User: The target is a ThiS family protein from Planctomycetaceae: MPRVFIPPHVRRLVDGQKQIEVEGSTVEKLVSNLDAQYPGVREVLCLDGALKPGLAVAVDGSMSNRGLHQSVKQESEVHFLPAVGGG
The starting nanobody is: QVQLVESGGGLVQAGGSLRLSCAASGRTEGINFFGWFRQAPGKEREFVAAIWRDEPNRYYADSVKGRFTISRDNAKNTVYLQMNSLKPEDTAVYYCAAFELSEDYDDYADSDVYWGQGTQVTVSS

The predicted pose of the binder on its target:
């Protein structure tokens, strides 16, 4: 299962866990499945169908502009990071 | 106020290596995230690498993954960028950034960001 690393500001919603194994083949699916287990997670991470303006996501240590649409493998590690400036 | 000073830039042939340093000084106790960015002439500034102050995870742009390594020395408030297998397309001004990320009710959007002056890296073919 992919391993999702929970950012500090979200940990209270997931019983203080720093990482959670969750099924999904995209970041969007991982967020949906996390929200199903821990209501409120999607609303903290997302706005209007995208990651919140202040958030970015890395899959296996790689950041891209695909956000929620990034592909996730069975053994992937997924981290939510500050959105870094400079378009 | 936080000041960042980059060093280690220079001219190097393709295939070579450089090590950049970024020393933070001032009121640094709120800094919790560091990043390296770069800007080539006529291009927008782009993300290169990042690291949390207190967690081991490291993040890279796809274009540098496997060639560059970010690291830190928290006792010195310093982050490093080891750049190996350099290519002409790595030519840019490299900037260090330090972040005071808010973890209260926000998505980092109201965080403070501090930038260094930049250091030139030039990779000749």
């Amino acid at each position: 299962m992919p391993r999702v690393f929970i950012p500090p500001h979200v940990r209270r919603l997931v019983d203080g866990q720093k990482q959670i194994e969750v099924e999904g083949s995209t970041v969007e699916k991982l967020v949906s499945n996390l929200d199903a287990q821990y209501p409120g997670v999607r609303e903290v991470l997302c706005l209007d169908g995208a990651l919140k303006p202040g958030l970015a996501v890395a899959v296996d240590g790689s950041m891209s502009n695909r956000g929620l649409h990034q592909s996730v493998k069975q053994e992937s590690e997924v981290h939510f990071l500050p959105a870094v400036g400079g378009g | 106020q936080v000041q960042l000073v980059e060093s280690g830039g220079g001219l190097v042939q393709a295939g070579g290596s450089l090590r950049l340093s970024c020393a933070a000084s001032g009121r640094t106790e709120g800094i919790n995230f560091f990043g390296w960015f770069r800007q080539a002439p006529g291009k927008e500034r782009e993300f290169v690498a990042a690291i949390w102050r207190d967690e081991p995870n490291r993040y890279y742009a796809d274009s540098v993954k496997g060639r560059f390594t970010i690291s830190r020395d928290n006792a010195k408030n310093t982050v490093y960028l080891q750049m190996n297998s350099l290519k002409p397309e790595d030519t840019a001004v490299y900037y260090c950034a330090a972040f005071e990320l808010s973890e209260d009710y926000d998505d980092y959007a109201d965080s403070d960001v501090y930038w260094g002056q930049g250091t030139q890296v030039t990779v000749s073919s």
How does it sit?

Model: All structures and binding effects here are computed, not measured, and numbering is sequential along each chain. The binder's Tyr59 lies on target Ala58, His79 and Leu81, and its Tyr108 on target His9, Leu55, Leu81 and Pro82. Framework Tyr60 makes backbone hydrogen bonds with target Gly61 and Met63. This design is our first template.

User: Take binder phenylalanine 33 to tyrosine and aspartate 107 to threonine. The old residues touch target Pro82 and Lys52, respectively. Does this design outperform the template?

Model: No, they are predicted to bind alike. Both contacts survive, and binder Asp106 gains a salt bridge to target Lys52, so the charge at 107 seems dispensable.

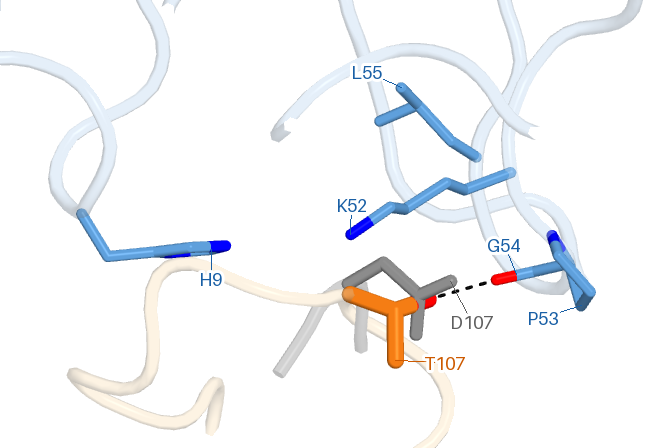
Aspartate 107 to threonine near target His9 and Lys52, with the old side chain gray, the new orange and target residues blue. The close-ups each come from a single predicted structure, whose polar contacts are dashed; only those that persist from model to model count as bonds in the text.

User: Try tryptophan 52 to glutamate, glutamate 55 to tryptophan and tyrosine 59 to serine. Trp52 touches target Leu81, Glu55 pairs with target Arg11, and Tyr59 covers the His79 patch. Better or worse?

Model: About the same, by prediction. Glu52 and Ser59 only graze the target, but Trp55 lies against its Phe5, Arg11 and Lys18, perhaps compensating.

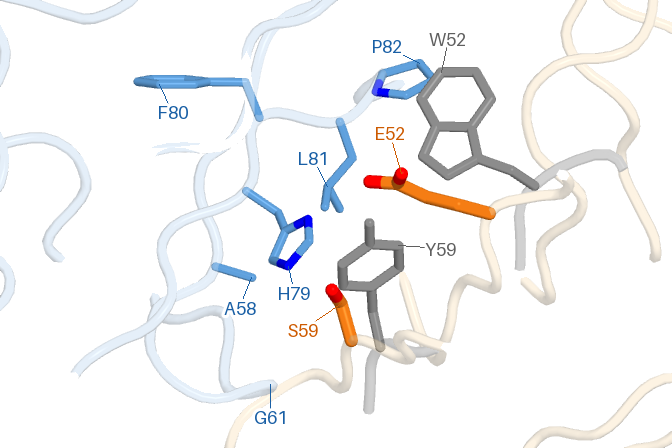
Tyrosine 59 to serine and tryptophan 52 to glutamate, near target Ala58, His79 and Leu81.

User: Would tyrosine 59 to glutamine, on that patch, with aspartate 106 to serine, which brushes target His9, improve on the template?

Model: No, it is a predicted setback, with no reliable pose. Losing the ring may matter, but the design with serine there held up, so the cause is unclear.

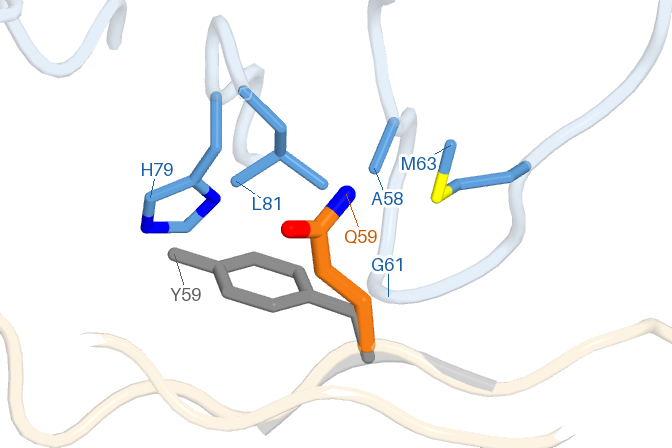
Tyrosine 59 to glutamine, laid onto the template's pose, near target Ala58, His79 and Leu81.

User: Consider tyrosine 59 to asparagine, phenylalanine 99 to methionine, tyrosine 105 to arginine and aspartate 107 to tryptophan. The old residues meet the target's His79 patch, Val84, Arg12 (faintly) and Lys52, respectively. Does affinity fall?

Model: No, modelled affinity holds, in a shifted pose. Asn59 hydrogen-bonds to target His79. Trp107 spreads over target His9, Leu55 and their neighbors as Tyr108 loses those two, suggesting one ring stands in for another.

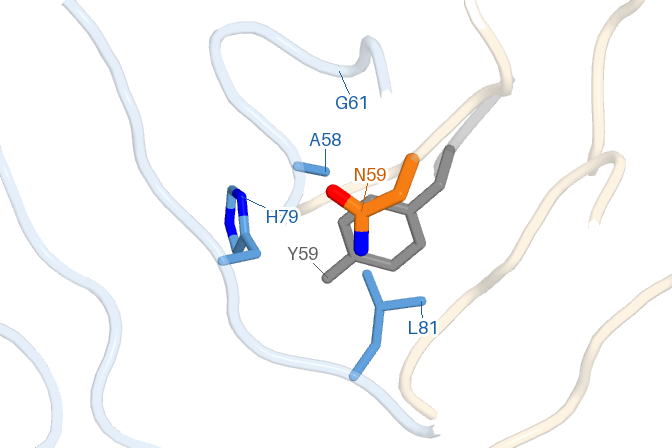
Tyrosine 59 to asparagine near target Ala58, His79 and Leu81.

User: Suppose we introduce asparagine 57 to tyrosine and aspartate 107 to serine, where the old residues touch target His79 and Lys52. What happens?

Model: Binding is predicted to improve, and this becomes the template. Tyr57 reaches target Phe5 as well as His79, while Ser107 makes only light contact. Ring-to-ring packing plausibly helps, though neither change is isolated.

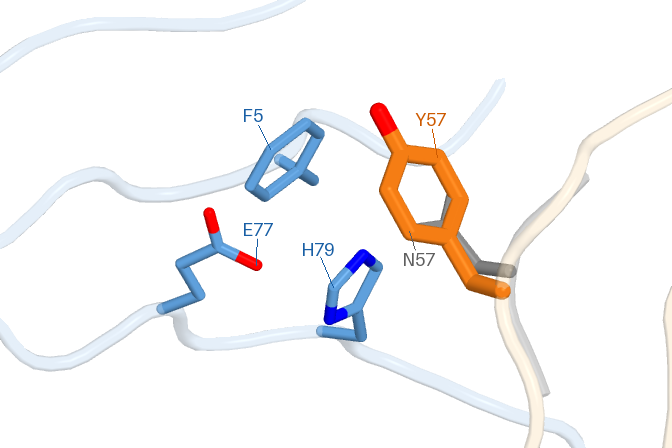
Asparagine 57 to tyrosine near target Phe5, Glu77 and His79.

User: Tighter or looser after phenylalanine 99 to alanine, serine 107 to arginine and tyrosine 108 to tryptophan? Phe99 touches target Val84, Ser107 grazes target Lys52, and Tyr108 covers the Leu55 patch.

Model: Looser, in the model. Trp108 keeps the tyrosine's partners, but Ala99 and Arg107 find no lasting contact. Losing the hydrophobic cover on target Val84 may contribute.

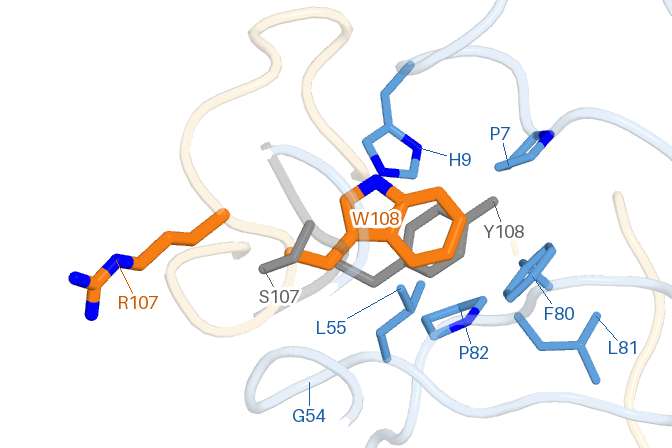
Tyrosine 108 to tryptophan and serine 107 to arginine, near target His9, Leu55 and Pro82.

User: Take tyrosine 57 to serine, glutamate 103 to glutamine and serine 107 to tyrosine. Tyr57 rests on target Phe5 and His79, Glu103 on target Pro8, and Ser107 skims target Lys52. Does this beat the template?

Model: No, it is predicted to do far worse. No dependable pose emerges, so blaming the lost ring at 57 is tentative.

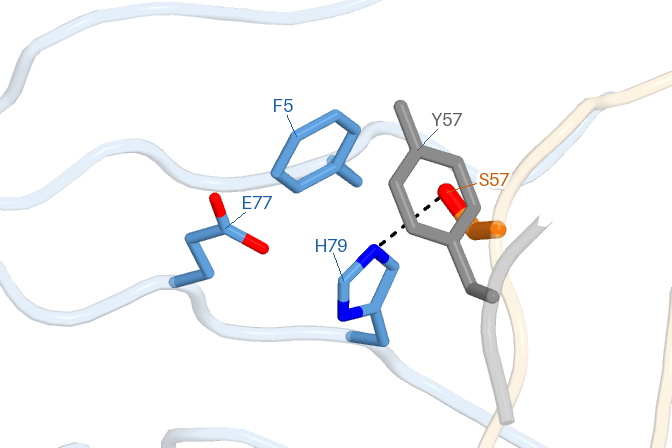
Tyrosine 57 to serine near target Phe5, Glu77 and His79.

User: At those same sites, would tyrosine 57 to histidine, glutamate 103 to alanine and serine 107 to tyrosine bind better or worse?

Model: Worse, by prediction. His57 holds no stable contact, and the pose shifts, costing hydrogen bonds to target Ser62 and Met63. The smaller, more polar ring may be a poor substitute.

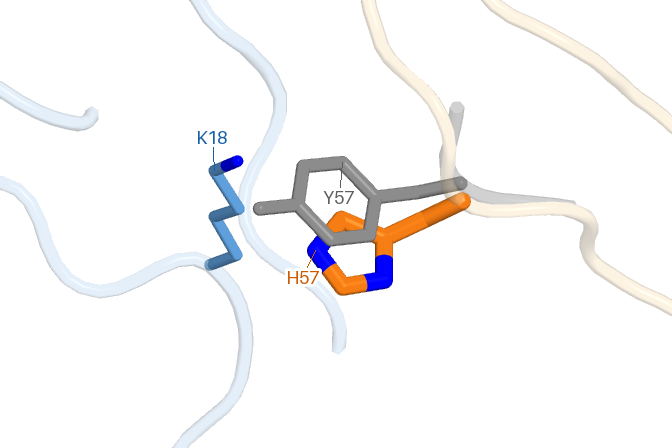
Tyrosine 57 to histidine, with the template laid onto the new pose, near target Lys18.

User: Consider tryptophan 52 to phenylalanine, phenylalanine 99 to tyrosine, leucine 101 to isoleucine and aspartate 106 to tryptophan. The old residues meet target Leu81, Val84, Pro82 and, by salt bridge, Lys52. Is that an improvement?

Model: No, a computed setback. Trp106 packs against target Val44 and Lys52, while Phe52 and Ile101 move to target Pro8 and His9. Binder Phe33 also loses target Leu81, so thinner coverage of that strand may be responsible.

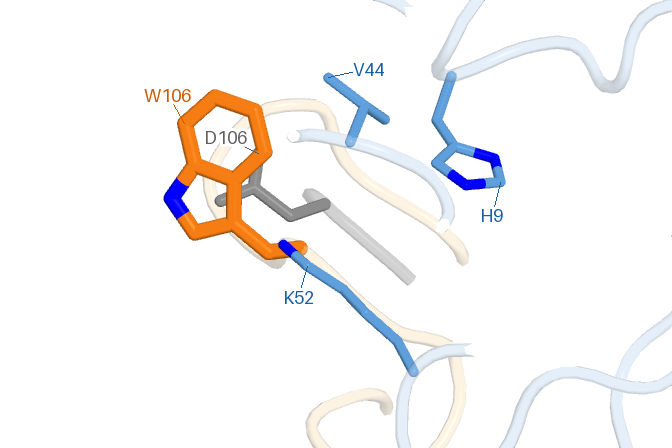
Aspartate 106 to tryptophan near target His9, Val44 and Lys52.

User: Try tyrosine 57 to asparagine, arginine 58 to threonine, aspartate 106 to tyrosine and serine 107 to aspartate. Tyr57 touches target Phe5 and His79, Arg58 grazes target Gly61, and the other two lie by target Lys52. Does affinity drop?

Model: Yes, predicted affinity falls sharply, with no trustworthy pose. This undoes both inherited changes, but that alone cannot explain it, since the start has a pose with Asn57 and Asp107.

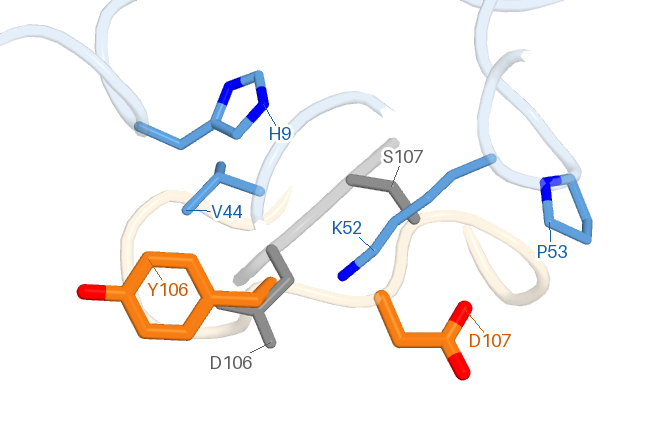
Aspartate 106 to tyrosine and serine 107 to aspartate, near target Val44, Lys52 and Pro53.

User: Suppose we make tyrosine 59 to methionine, glutamate 103 to proline, tyrosine 105 to valine and tyrosine 108 to arginine. The old residues meet the target's His79 patch, Pro8, His9 (faintly) and Leu55 patch. What happens?

Model: Binding is expected to weaken greatly, and the pose is uncertain. Arginine may suit the largely nonpolar patch poorly, and proline could distort the binder's loop.

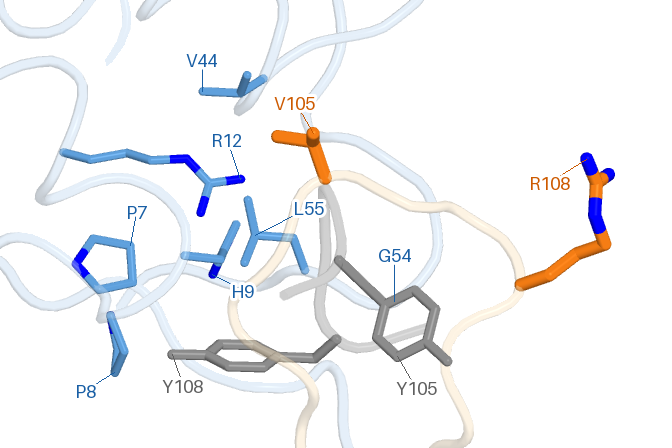
Tyrosine 108 to arginine and tyrosine 105 to valine, laid onto the template's pose, near target His9, Arg12 and Leu55.

User: Tighter or looser after tyrosine 57 to valine, tyrosine 59 to leucine and phenylalanine 99 to tryptophan? Both tyrosines touch target His79, and Phe99 touches target Val84.

Model: Much looser, by prediction, without a credible pose. Removing both rings around target His79 is a plausible cause.

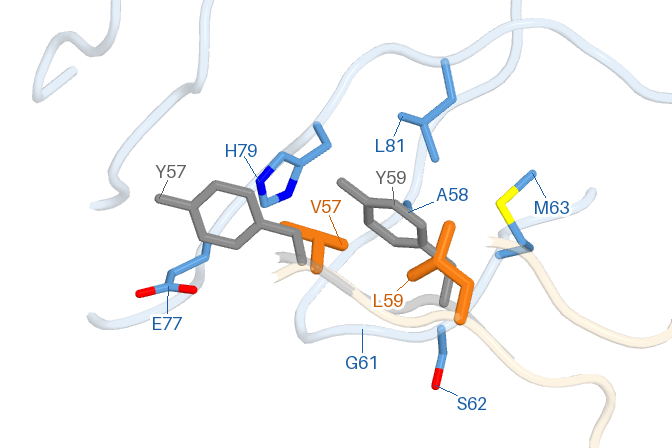
Tyrosine 59 to leucine and tyrosine 57 to valine, near target Ala58, His79 and Leu81.

User: Take leucine 101 to tyrosine, tyrosine 105 to glutamate, aspartate 106 to glycine and tyrosine 108 to isoleucine. The old residues meet the target's Pro82, His9 (faintly), Lys52 and Leu55 patch. Does this outperform the template?

Model: No, it underperforms in the model. Tyr101 adds target Pro7 and Pro8, and Glu105 pairs with target Arg12. However, Gly106 loses its salt bridge and Ile108 misses target Leu81 and Pro82, perhaps being too short.

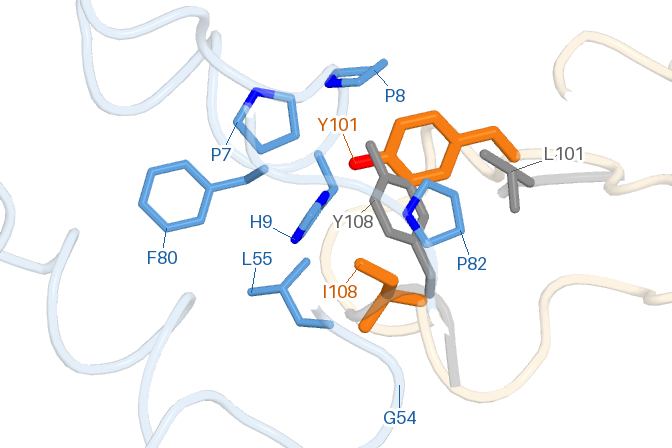
Tyrosine 108 to isoleucine and leucine 101 to tyrosine, near target Pro7, His9, Leu55 and Pro82.

User: Better or worse with tyrosine 57 to aspartate and alanine 109 to valine? Tyr57 spans target Phe5 and His79, and Ala109 brushes target Pro53 and Gly54.

Model: Worse, as modelled. Val109 settles against target Pro53, but Asp57 keeps only His79, again suggesting that reaching Phe5 matters.

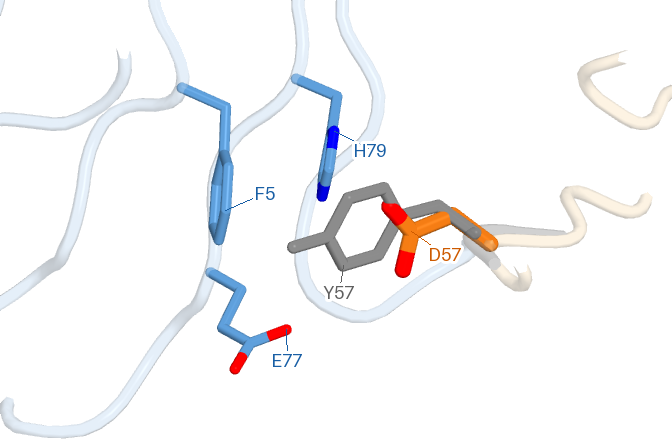
Tyrosine 57 to aspartate near target Phe5, Glu77 and His79.

User: Consider glycine 30 to serine, arginine 53 to tryptophan, tyrosine 105 to isoleucine and aspartate 106 to valine. The first two have no lasting contact, Tyr105 grazes target His9, and Asp106 pairs with target Lys52. Would swapping improve things?

Model: Yes, a large predicted improvement, making this the template. Ser30 and Trp53 stay off the target, Ile105 and Val106 touch it only lightly, and the salt bridge is gone. The contacts don't explain the gain.

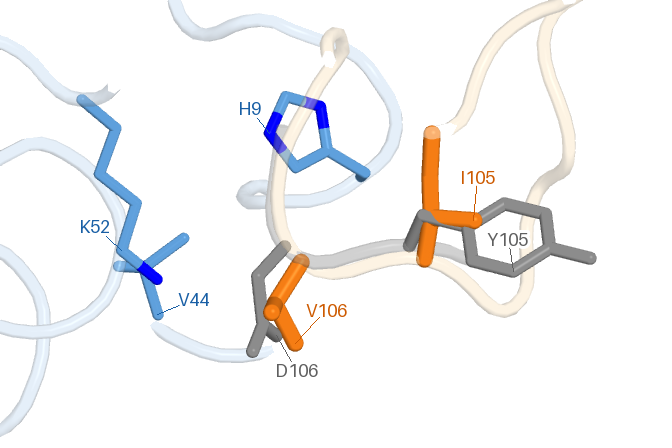
Tyrosine 105 to isoleucine and aspartate 106 to valine, near target His9, Val44 and Lys52.

User: Do arginine 58 to threonine, phenylalanine 99 to tryptophan and leucine 101 to isoleucine reduce affinity? Arg58 skims target Gly61, Phe99 covers target Pro82 and Val84, and Leu101 touches that proline.

Model: No, they raise predicted affinity, and are kept. Thr58 still skims target Gly61, Trp99 keeps both partners, and Ile101 eases off target Pro82. The larger ring might fit better, but each change also appears in an earlier, weaker design, so context seems important.

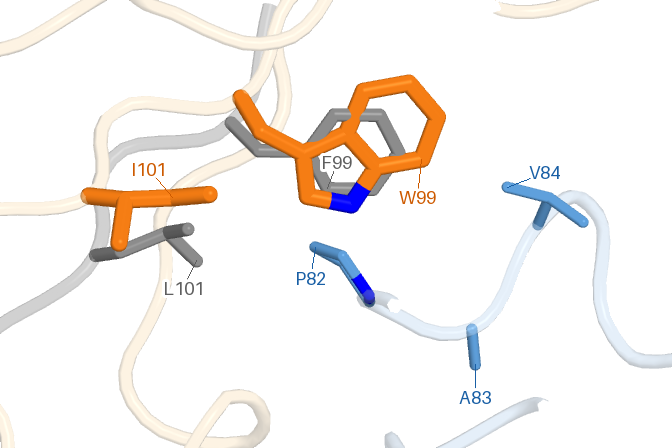
Phenylalanine 99 to tryptophan and leucine 101 to isoleucine, near target Pro82, Ala83 and Val84.

User: Which design is best overall, and what does this target want?

Model: That last one, predicted to bind far better than the start, with a confident interface: QVQLVESGGGLVQAGGSLRLSCAASGRTESINFFGWFRQAPGKEREFVAAIWWDEPYTYYADSVKGRFTISRDNAKNTVYLQMNSLKPEDTAVYYCAAWEISEDIVSYADSDVYWGQGTQVTVSS

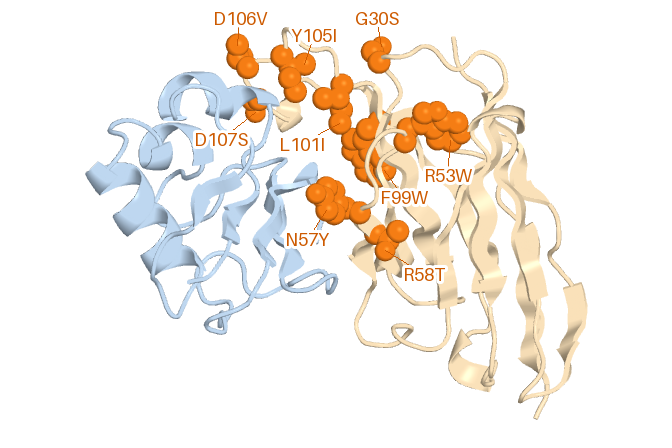
The final complex, target pale blue and binder pale orange, with side chains that differ from the start as orange spheres.

The predictions favor aromatic cover along the target's His79 to Val84 stretch: binder Phe33 and Trp52 on Leu81 and Pro82, Phe37 and Phe47 on Val84, and a large ring at 99 over Pro82 and Val84. They favor tyrosine at 57, bridging target Phe5 and His79, and at 108, spanning target His9, Leu55, Leu81 and Pro82. Tyr59 serves the His79 patch, though smaller polar residues sometimes pass alongside other changes. Binder Tyr60, Asp62 and Lys65 supply hydrogen bonds to the target's Asp60 to Met63 loop.

The best design has modest, uncharged side chains at 105 to 107 and needs no salt bridge to target Lys52. Avoid replacing Tyr57 or Tyr108: every design that does so is predicted to be weaker, although always with other changes present.